# Side-chain replacements in a nanobody designed against a peptidyl-prolyl cis-trans isomerase

Target, a peptidyl-prolyl cis-trans isomerase or one domain of it: MTELIIEDINLGTGDEAKAGQEVTVHYTGWLLDGGQKFDSSKDRNQSFSFPLGAGHVIKGWDQGVQGMKVGGVRKLTIPANLGYGARGAGGVIPPNATLVFEVELLAVN

Starting nanobody: QLQLVESGGGLVQAGGSMRLSCAASRNVINYIVGWHRQAPGKQRELVAKIIGGSTDYADSVKGRFTISRDNTKNTVYLQMNSLKVEDTAVYYCAAFRTGGPDEYWGQGTQVTVSS

Structure prediction before any mutation:
Amino acid sequence: MTELIIEDINLGTGDEAKAGQEVTVHYTGWLLDGGQKFDSSKDRNQSFSFPLGAGHVIKGWDQGVQGMKVGGVRKLTIPANLGYGARGAGGVIPPNATLVFEVELLAVN
Amino acid sequence: QLQLVESGGGLVQAGGSMRLSCAASRNVINYIVGWHRQAPGKQRELVAKIIGGSTDYADSVKGRFTISRDNTKNTVYLQMNSLKVEDTAVYYCAAFRTGGPDEYWGQGTQVTVSS
């Protein structure tokens, strides 16, 4: 799998996220293989903000969050080349892992 | 950008206890912070991880090791009890933020468990 898969779970009604803007999200992430949840911002009630399209996040997020509207939820299936690659991350994300995220867009600034 | 420094390693007799510290250069509350170990001739393995209030452990250390965090000191700890010779390894602290592209590692601290 080499392509990002984007599925809108809920379409938002607010401002649209565009590259160059700061976006604020909640997320939950799983490994596709085996279905293991490895993190959720909702579990600690702490949202995450980043400048969209700036390379401050993995490519699958920079690509997959663009076009979301505030209030929306997307499911992103992120192949390794748009995620953490052959290296993985921190012994938590295995090499060549495909990731699944549910991302809720909370704000655009 | 994020710097991690491990301390607390050394020589301990089997059955003993030791606490490792991972001092971070800034707040790591939004990071998955893990302790890893690498024994001679073996692959590095994740031993324990903490994110928020959630912890998880490798089967080989469950019930013996406890990971914890002091956010006021930006420090993550690994309490190691009932140590075995097979726990001998270099222990590394590592952190990454979900969605972030980078991971950060300390330089490691040696733990040697003698029989």

The site on the target comprised an aromatic pocket (Y27, F38, F48, W61, Y84 and F101), the charged residues D39, D43 and R44, and loops spanning H56 to I58 and R87 to I93. The starting binder engaged it mainly through CDR3, with further contacts from I32 in CDR1, I51 in CDR2 and H36 in the framework. Numbering is sequential along each chain and follows no antibody scheme.

All structures and outcomes were computed rather than measured, with each effect obtained by comparing predicted interfaces. Each step made one replacement in the baseline, the best binder up to that point.

1. I51V shortened a CDR2 side chain that rested against target R44. The bottom line was that predicted binding was essentially unaffected, and the baseline stood. Valine only grazed target F38, D39 and R44, which suggested that the closer contact between isoleucine and R44 contributed little.

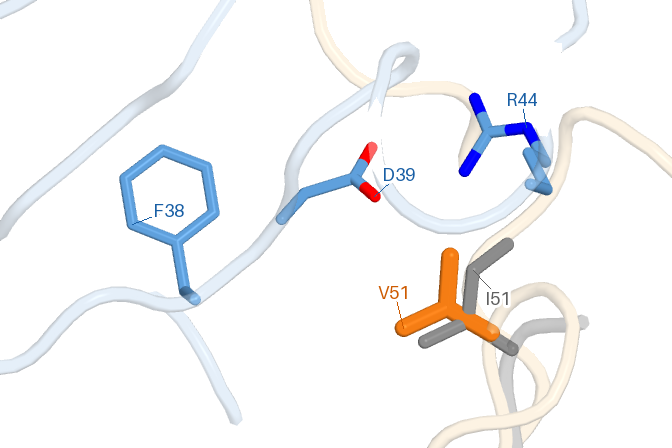
Close-up of I51V, with the old side chain in gray, the new one in orange and target F38, D39 and R44 in blue. Here and below, any dashes link polar atoms that lie close in one sampled model; only those that persist from model to model count as bonds in the text.

2. G100L added a side chain to a CDR3 glycine whose backbone hydrogen-bonded to target Y84. In this variant, interaction with the target was predicted to be favored, and L100 entered the baseline. Leucine kept the backbone bond and lay against target F48. Binder H36 and W105 gained contacts with target G91 and G90, respectively, while binder P101 lost touch with target H56. Covering an aromatic ring with a nonpolar side chain probably accounted for the gain.

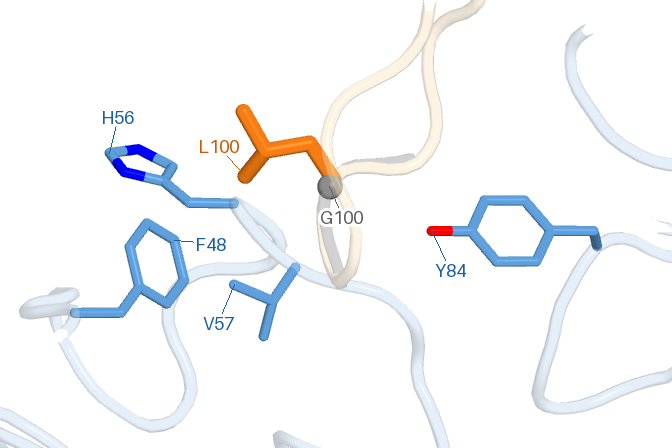
Close-up of G100L with target F48, H56, V57 and Y84.

3. I32R put a long, positively charged side chain in CDR1, where isoleucine touched target D39 and V92. Once it was made, the binder was expected to grip far more loosely than the baseline, so I32 was retained. Arginine still met target V92 and hydrogen-bonded to the backbone of F38, but formed no salt bridge with D39. Despite new contacts elsewhere, binder H36 lost its hydrogen bond to target G90 and its contact with G91, and binder N30 lost its hydrogen bond to target R44. Accommodating arginine may have shifted the surrounding interface.

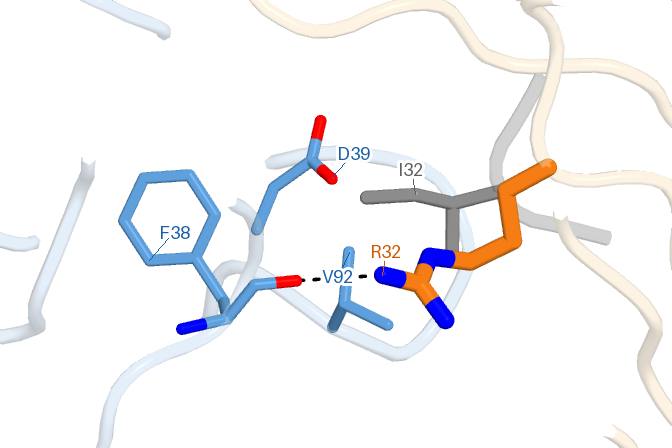
Close-up of I32R with target F38, D39 and V92.

4. I51V was tried again, now alongside L100, trimming the isoleucine that contacted target R44. With it included, the binder was predicted to track the baseline closely, and it was not carried forward. Valine again only brushed target F38, D39 and R44, so the position appeared to tolerate the loss of a methyl group in either background.

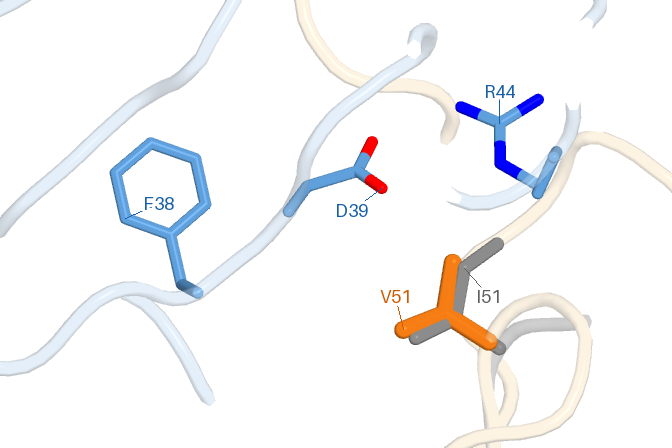
Close-up of I51V with target F38, D39 and R44.

5. I51F exchanged the same isoleucine, next to target R44, for an aromatic residue. The computed binding outcome, relative to the baseline, was a large loss, and I51 stayed. Phenylalanine contacted target D39 in place of R44. Binder H36 lost its hydrogen bond to target G90 and its contact with G91, and binder E103 no longer lay against target R87. Since valine was tolerated, the likely problem was a ring bulky enough to disturb how the binder sat.

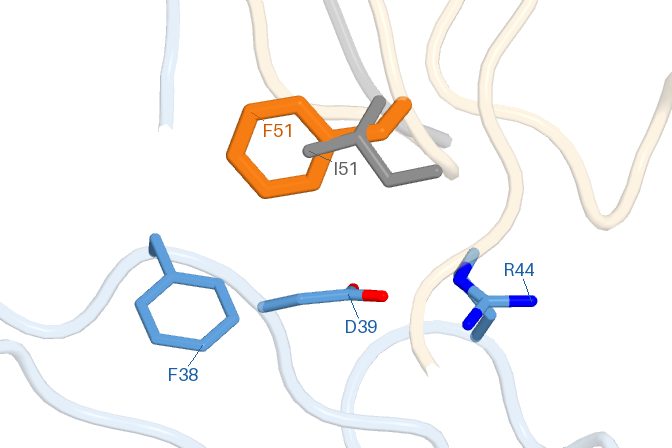
Close-up of I51F with target F38, D39 and R44.

6. L100F enlarged the CDR3 leucine that touched target F48 and bonded through its backbone to Y84. The net result was poorer predicted binding, and L100 was kept. Phenylalanine preserved both interactions, while binder R97 traded its contact with target F48 for a backbone hydrogen bond to Y84. These changes did not clearly explain the loss, although a rigid ring may have fitted beside F48 less well than leucine.

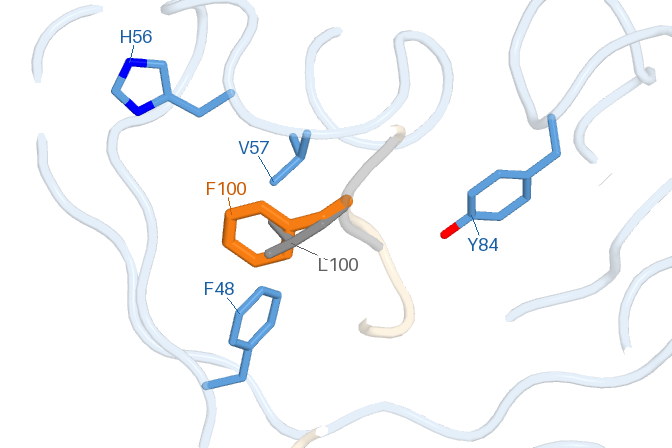
Close-up of L100F with target F48, H56, V57 and Y84.

7. G99P replaced the CDR3 glycine whose backbone hydrogen-bonded to target Y84 and to the backbone of I58. In this variant, the modelled interaction was disfavored, and G99 remained. Proline kept the bond to target I58 and reached Y27, F48, V57 and W61, but the Y84 bond disappeared. Binder R97 also came close to the like-charged target R44. Proline restricts the backbone and lacks an amide hydrogen, costs that may have outweighed the added nonpolar contact.

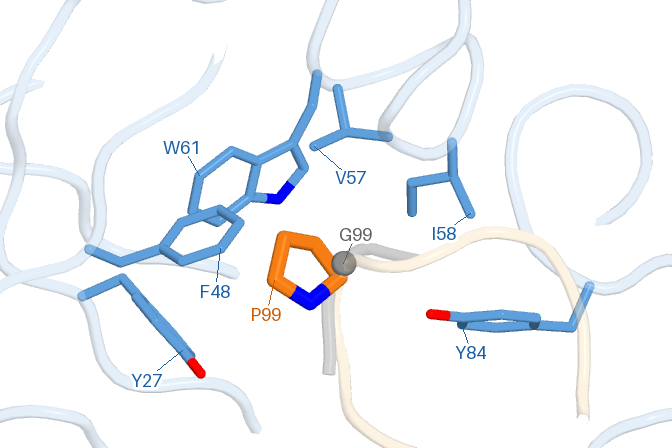
Close-up of G99P with target Y27, F48, V57, I58, W61 and Y84.

8. T98F replaced the CDR3 threonine that nestled among target Y27, F38, D39 and F101 and hydrogen-bonded to D39. Once it was made, the binder was predicted to hold the target far more loosely than the baseline did, and the variant was dropped. It could not be placed reliably on the target, so no new contacts could be assigned. The ring was plausibly too large for the pocket, and it offered no hydroxyl to D39.

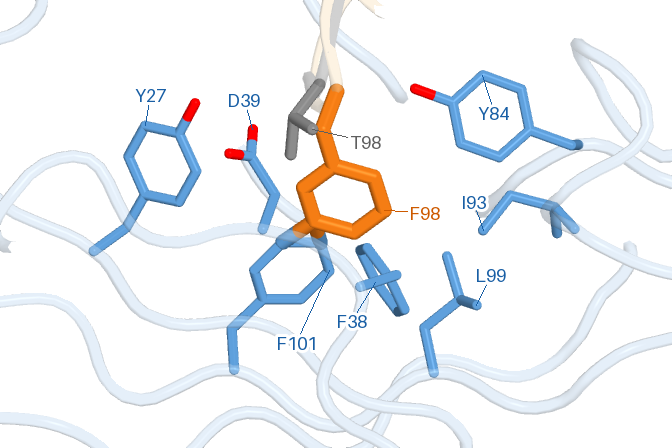
Close-up of T98F with target Y27, F38, D39, Y84, I93, L99 and F101.

9. T98I kept the branched shape of that threonine but made it nonpolar, removing the hydroxyl beside target D39. With it included, the binder was expected to underperform the baseline by a wide margin, and T98 was retained. Isoleucine still touched target Y27, F38, D39 and F101, but the hydrogen bond was gone. Binder I32, H36 and F96 also lost contacts, while L100 and E103 gained some. Together with step 8, this suggested that D39 needed a small polar partner within the aromatic pocket.

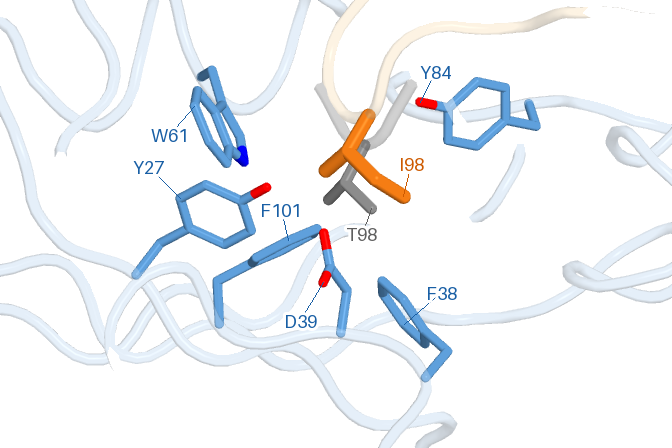
Close-up of T98I with target Y27, F38, D39, W61, Y84 and F101.

10. R97I removed a positive charge from CDR3, where arginine leaned on target F48. Against the baseline, the predicted binding outcome was a wash, and R97 stayed. Isoleucine gave up the F48 contact and made a backbone hydrogen bond to target Y84, while binder N30 lost its bond to target R44. Either these changes offset each other or the arginine side chain had added little.

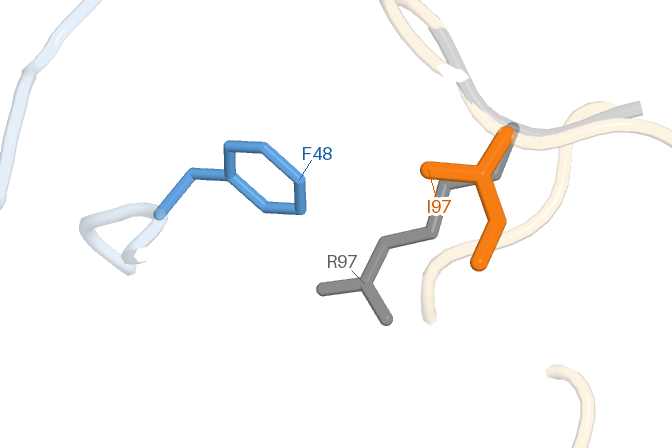
Close-up of R97I with target F48.

11. S54I placed a larger, nonpolar side chain in CDR2, where serine had no consistent contact with the target. The bottom line was improved predicted binding, and I54 joined L100 in the baseline. Isoleucine reached target D43, with no other change in contacts. A side chain larger than serine may have usefully extended the interface, although a nonpolar group against an aspartate implied no specific chemical match.

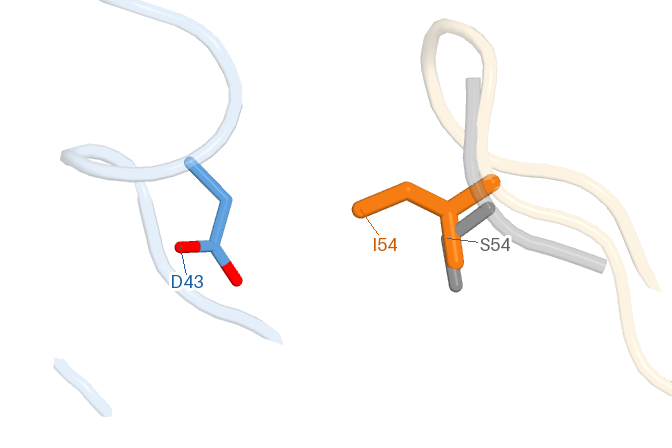
Close-up of S54I with target D43.

12. P101Q replaced the CDR3 proline that sat against target V57 and made a backbone hydrogen bond to R87. In this variant, interaction with the target was predicted to be strongly disfavored, and P101 was kept. Glutamine instead hydrogen-bonded to the backbone of target V57 and touched I58. Binder H36, F96 and E103 lost close contact with target G91, Y84 and R87, respectively. Such scattered losses suggested that proline had held CDR3 in a shape that supported the wider interface.

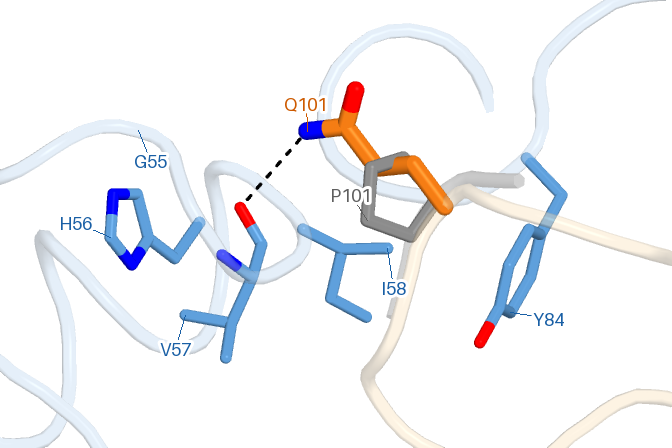
Close-up of P101Q with target G55, H56, V57, I58 and Y84.

13. E103D shortened the CDR3 glutamate that lay along target R87, formed a salt bridge with it and hydrogen-bonded to the backbone of G90. Once it was made, the binder was expected to grip more tightly than the baseline, and D103 was carried forward. Aspartate kept the salt bridge and the hydrogen bond, but now rested against target A89 and G90. The shorter side chain probably allowed a closer fit to this loop, with less flexibility to lose on binding.

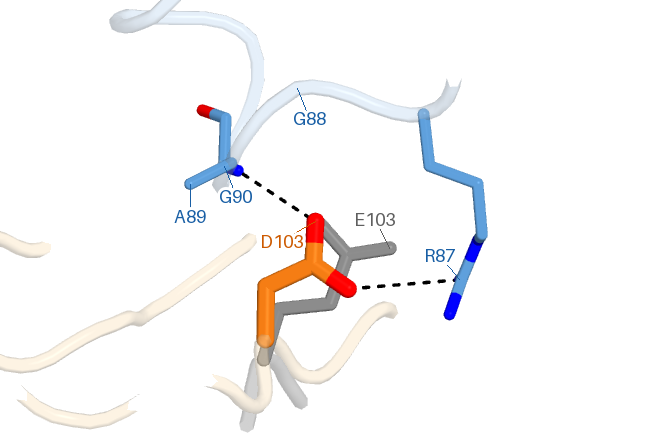
Close-up of E103D with target R87, G88, A89 and G90.

14. A94Y introduced a large aromatic residue at the base of CDR3, where alanine touched target G90. With it included, predicted binding fell far short of the baseline, and A94 remained. Tyrosine still met G90, and binder I32 gained contact with target V92. However, binder D103 no longer rested against target G90, and binder W105 lost touch with target G91. The ring may have crowded a glycine-rich loop that a methyl group had allowed to approach closely.

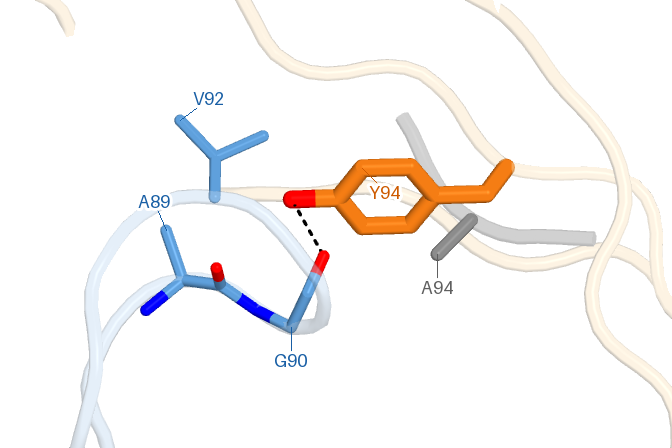
Close-up of A94Y with target A89, G90 and V92.

15. I54D put a negative charge on the CDR2 position that contacted target D43. Overall, modelled binding was about unchanged, and I54 stayed in the baseline. The new aspartate sat near the like-charged D43, and the contacts did not explain why this carried no clear penalty. Solvent may have screened the repulsion. The result also argued against nonpolar character as the sole source of the gain in step 11.

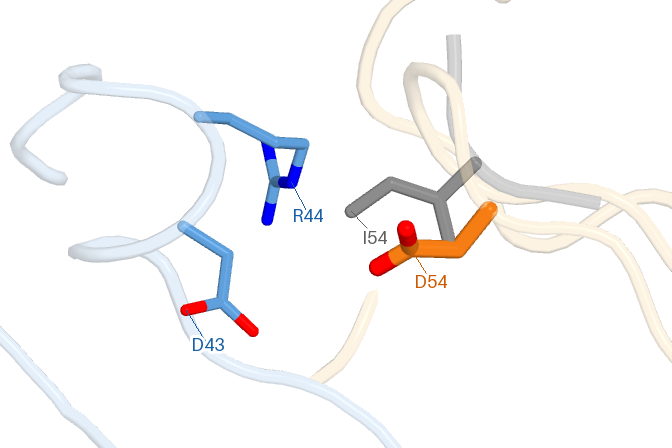
Close-up of I54D with target D43 and R44.

16. G52L added a side chain to a CDR2 glycine that only skimmed target R44. In this variant, the computed interaction was disfavored, and G52 was retained. Leucine made fuller contact with R44 and nothing was lost elsewhere, so the contacts did not account for the result. Glycine may have permitted a backbone conformation that leucine adopted less easily.

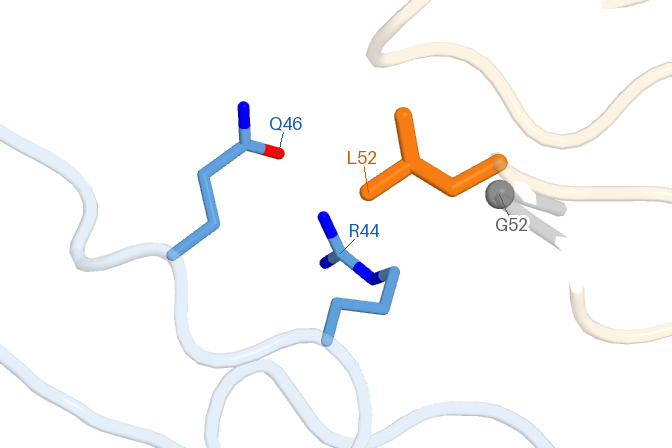
Close-up of G52L with target R44 and Q46.

17. I54V trimmed the CDR2 isoleucine that rested on target D43. Once it was made, the binder was predicted to grip about as tightly as the baseline, which was left unchanged. Valine made only marginal contact with D43. The similar outcomes for isoleucine, aspartate and valine suggested that a snug fit there was not essential, and the reason serine fared worse remained uncertain.

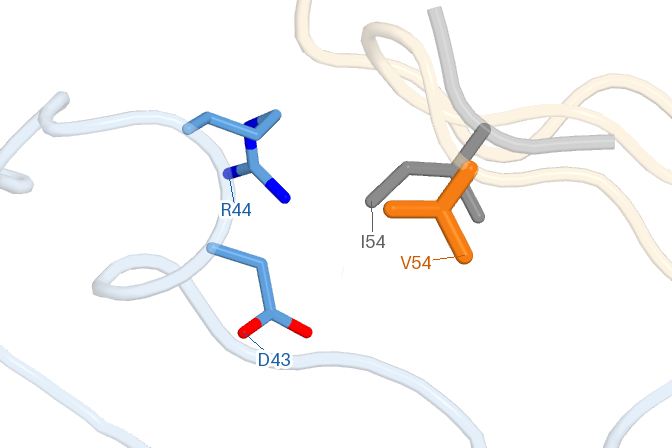
Close-up of I54V with target D43 and R44.

The best design overall combined G100L, S54I and E103D. It was predicted to bind far better than the starting nanobody, and its interface was modelled with confidence.

Final nanobody: QLQLVESGGGLVQAGGSMRLSCAASRNVINYIVGWHRQAPGKQRELVAKIIGGITDYADSVKGRFTISRDNTKNTVYLQMNSLKVEDTAVYYCAAFRTGLPDDYWGQGTQVTVSS

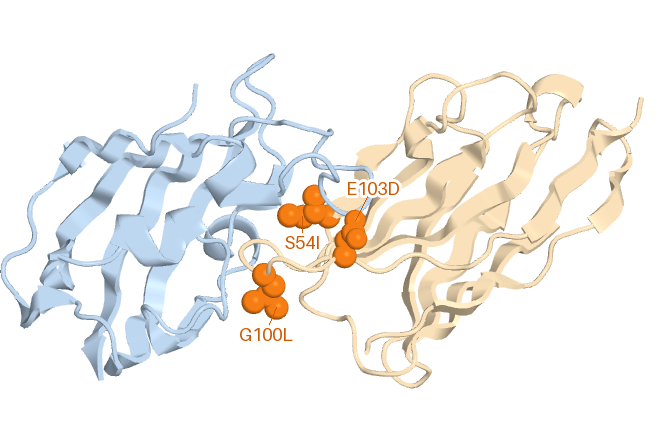
The whole final complex, with the target in pale blue, the binder in pale orange and the side chains changed by G100L, S54I and E103D as orange spheres.

Taken together, the predictions favored a binder whose CDR3 carried the interface. In the pocket, they favored a small hydroxyl-bearing residue, T98, bonded to target D39, followed by G99 for backbone bonds to target I58 and Y84. Next came an aliphatic L100 against target F48, and P101, which probably shaped the loop. Along the target loop from R87 to I93, they favored a short acidic D103 paired with target R87 and a small A94 beside target G90. Binder F96, H36 and W105 also lined this loop, but were never varied. Outside CDR3, the preferred residues were isoleucine at binder position 32, isoleucine or valine at 51 and glycine at 52. Position 54 accepted isoleucine, valine or aspartate, and position 97 accepted arginine or isoleucine.

The predictions disfavored aromatic rings at binder positions 51, 94, 98 and 100, arginine at 32, leucine at 52, proline at 99, glutamine at 101 and loss of the hydroxyl at 98. They favored modest adjustments of side-chain size that preserved the hydrogen bonds in the pocket and the close fit against the target's glycine-rich loop.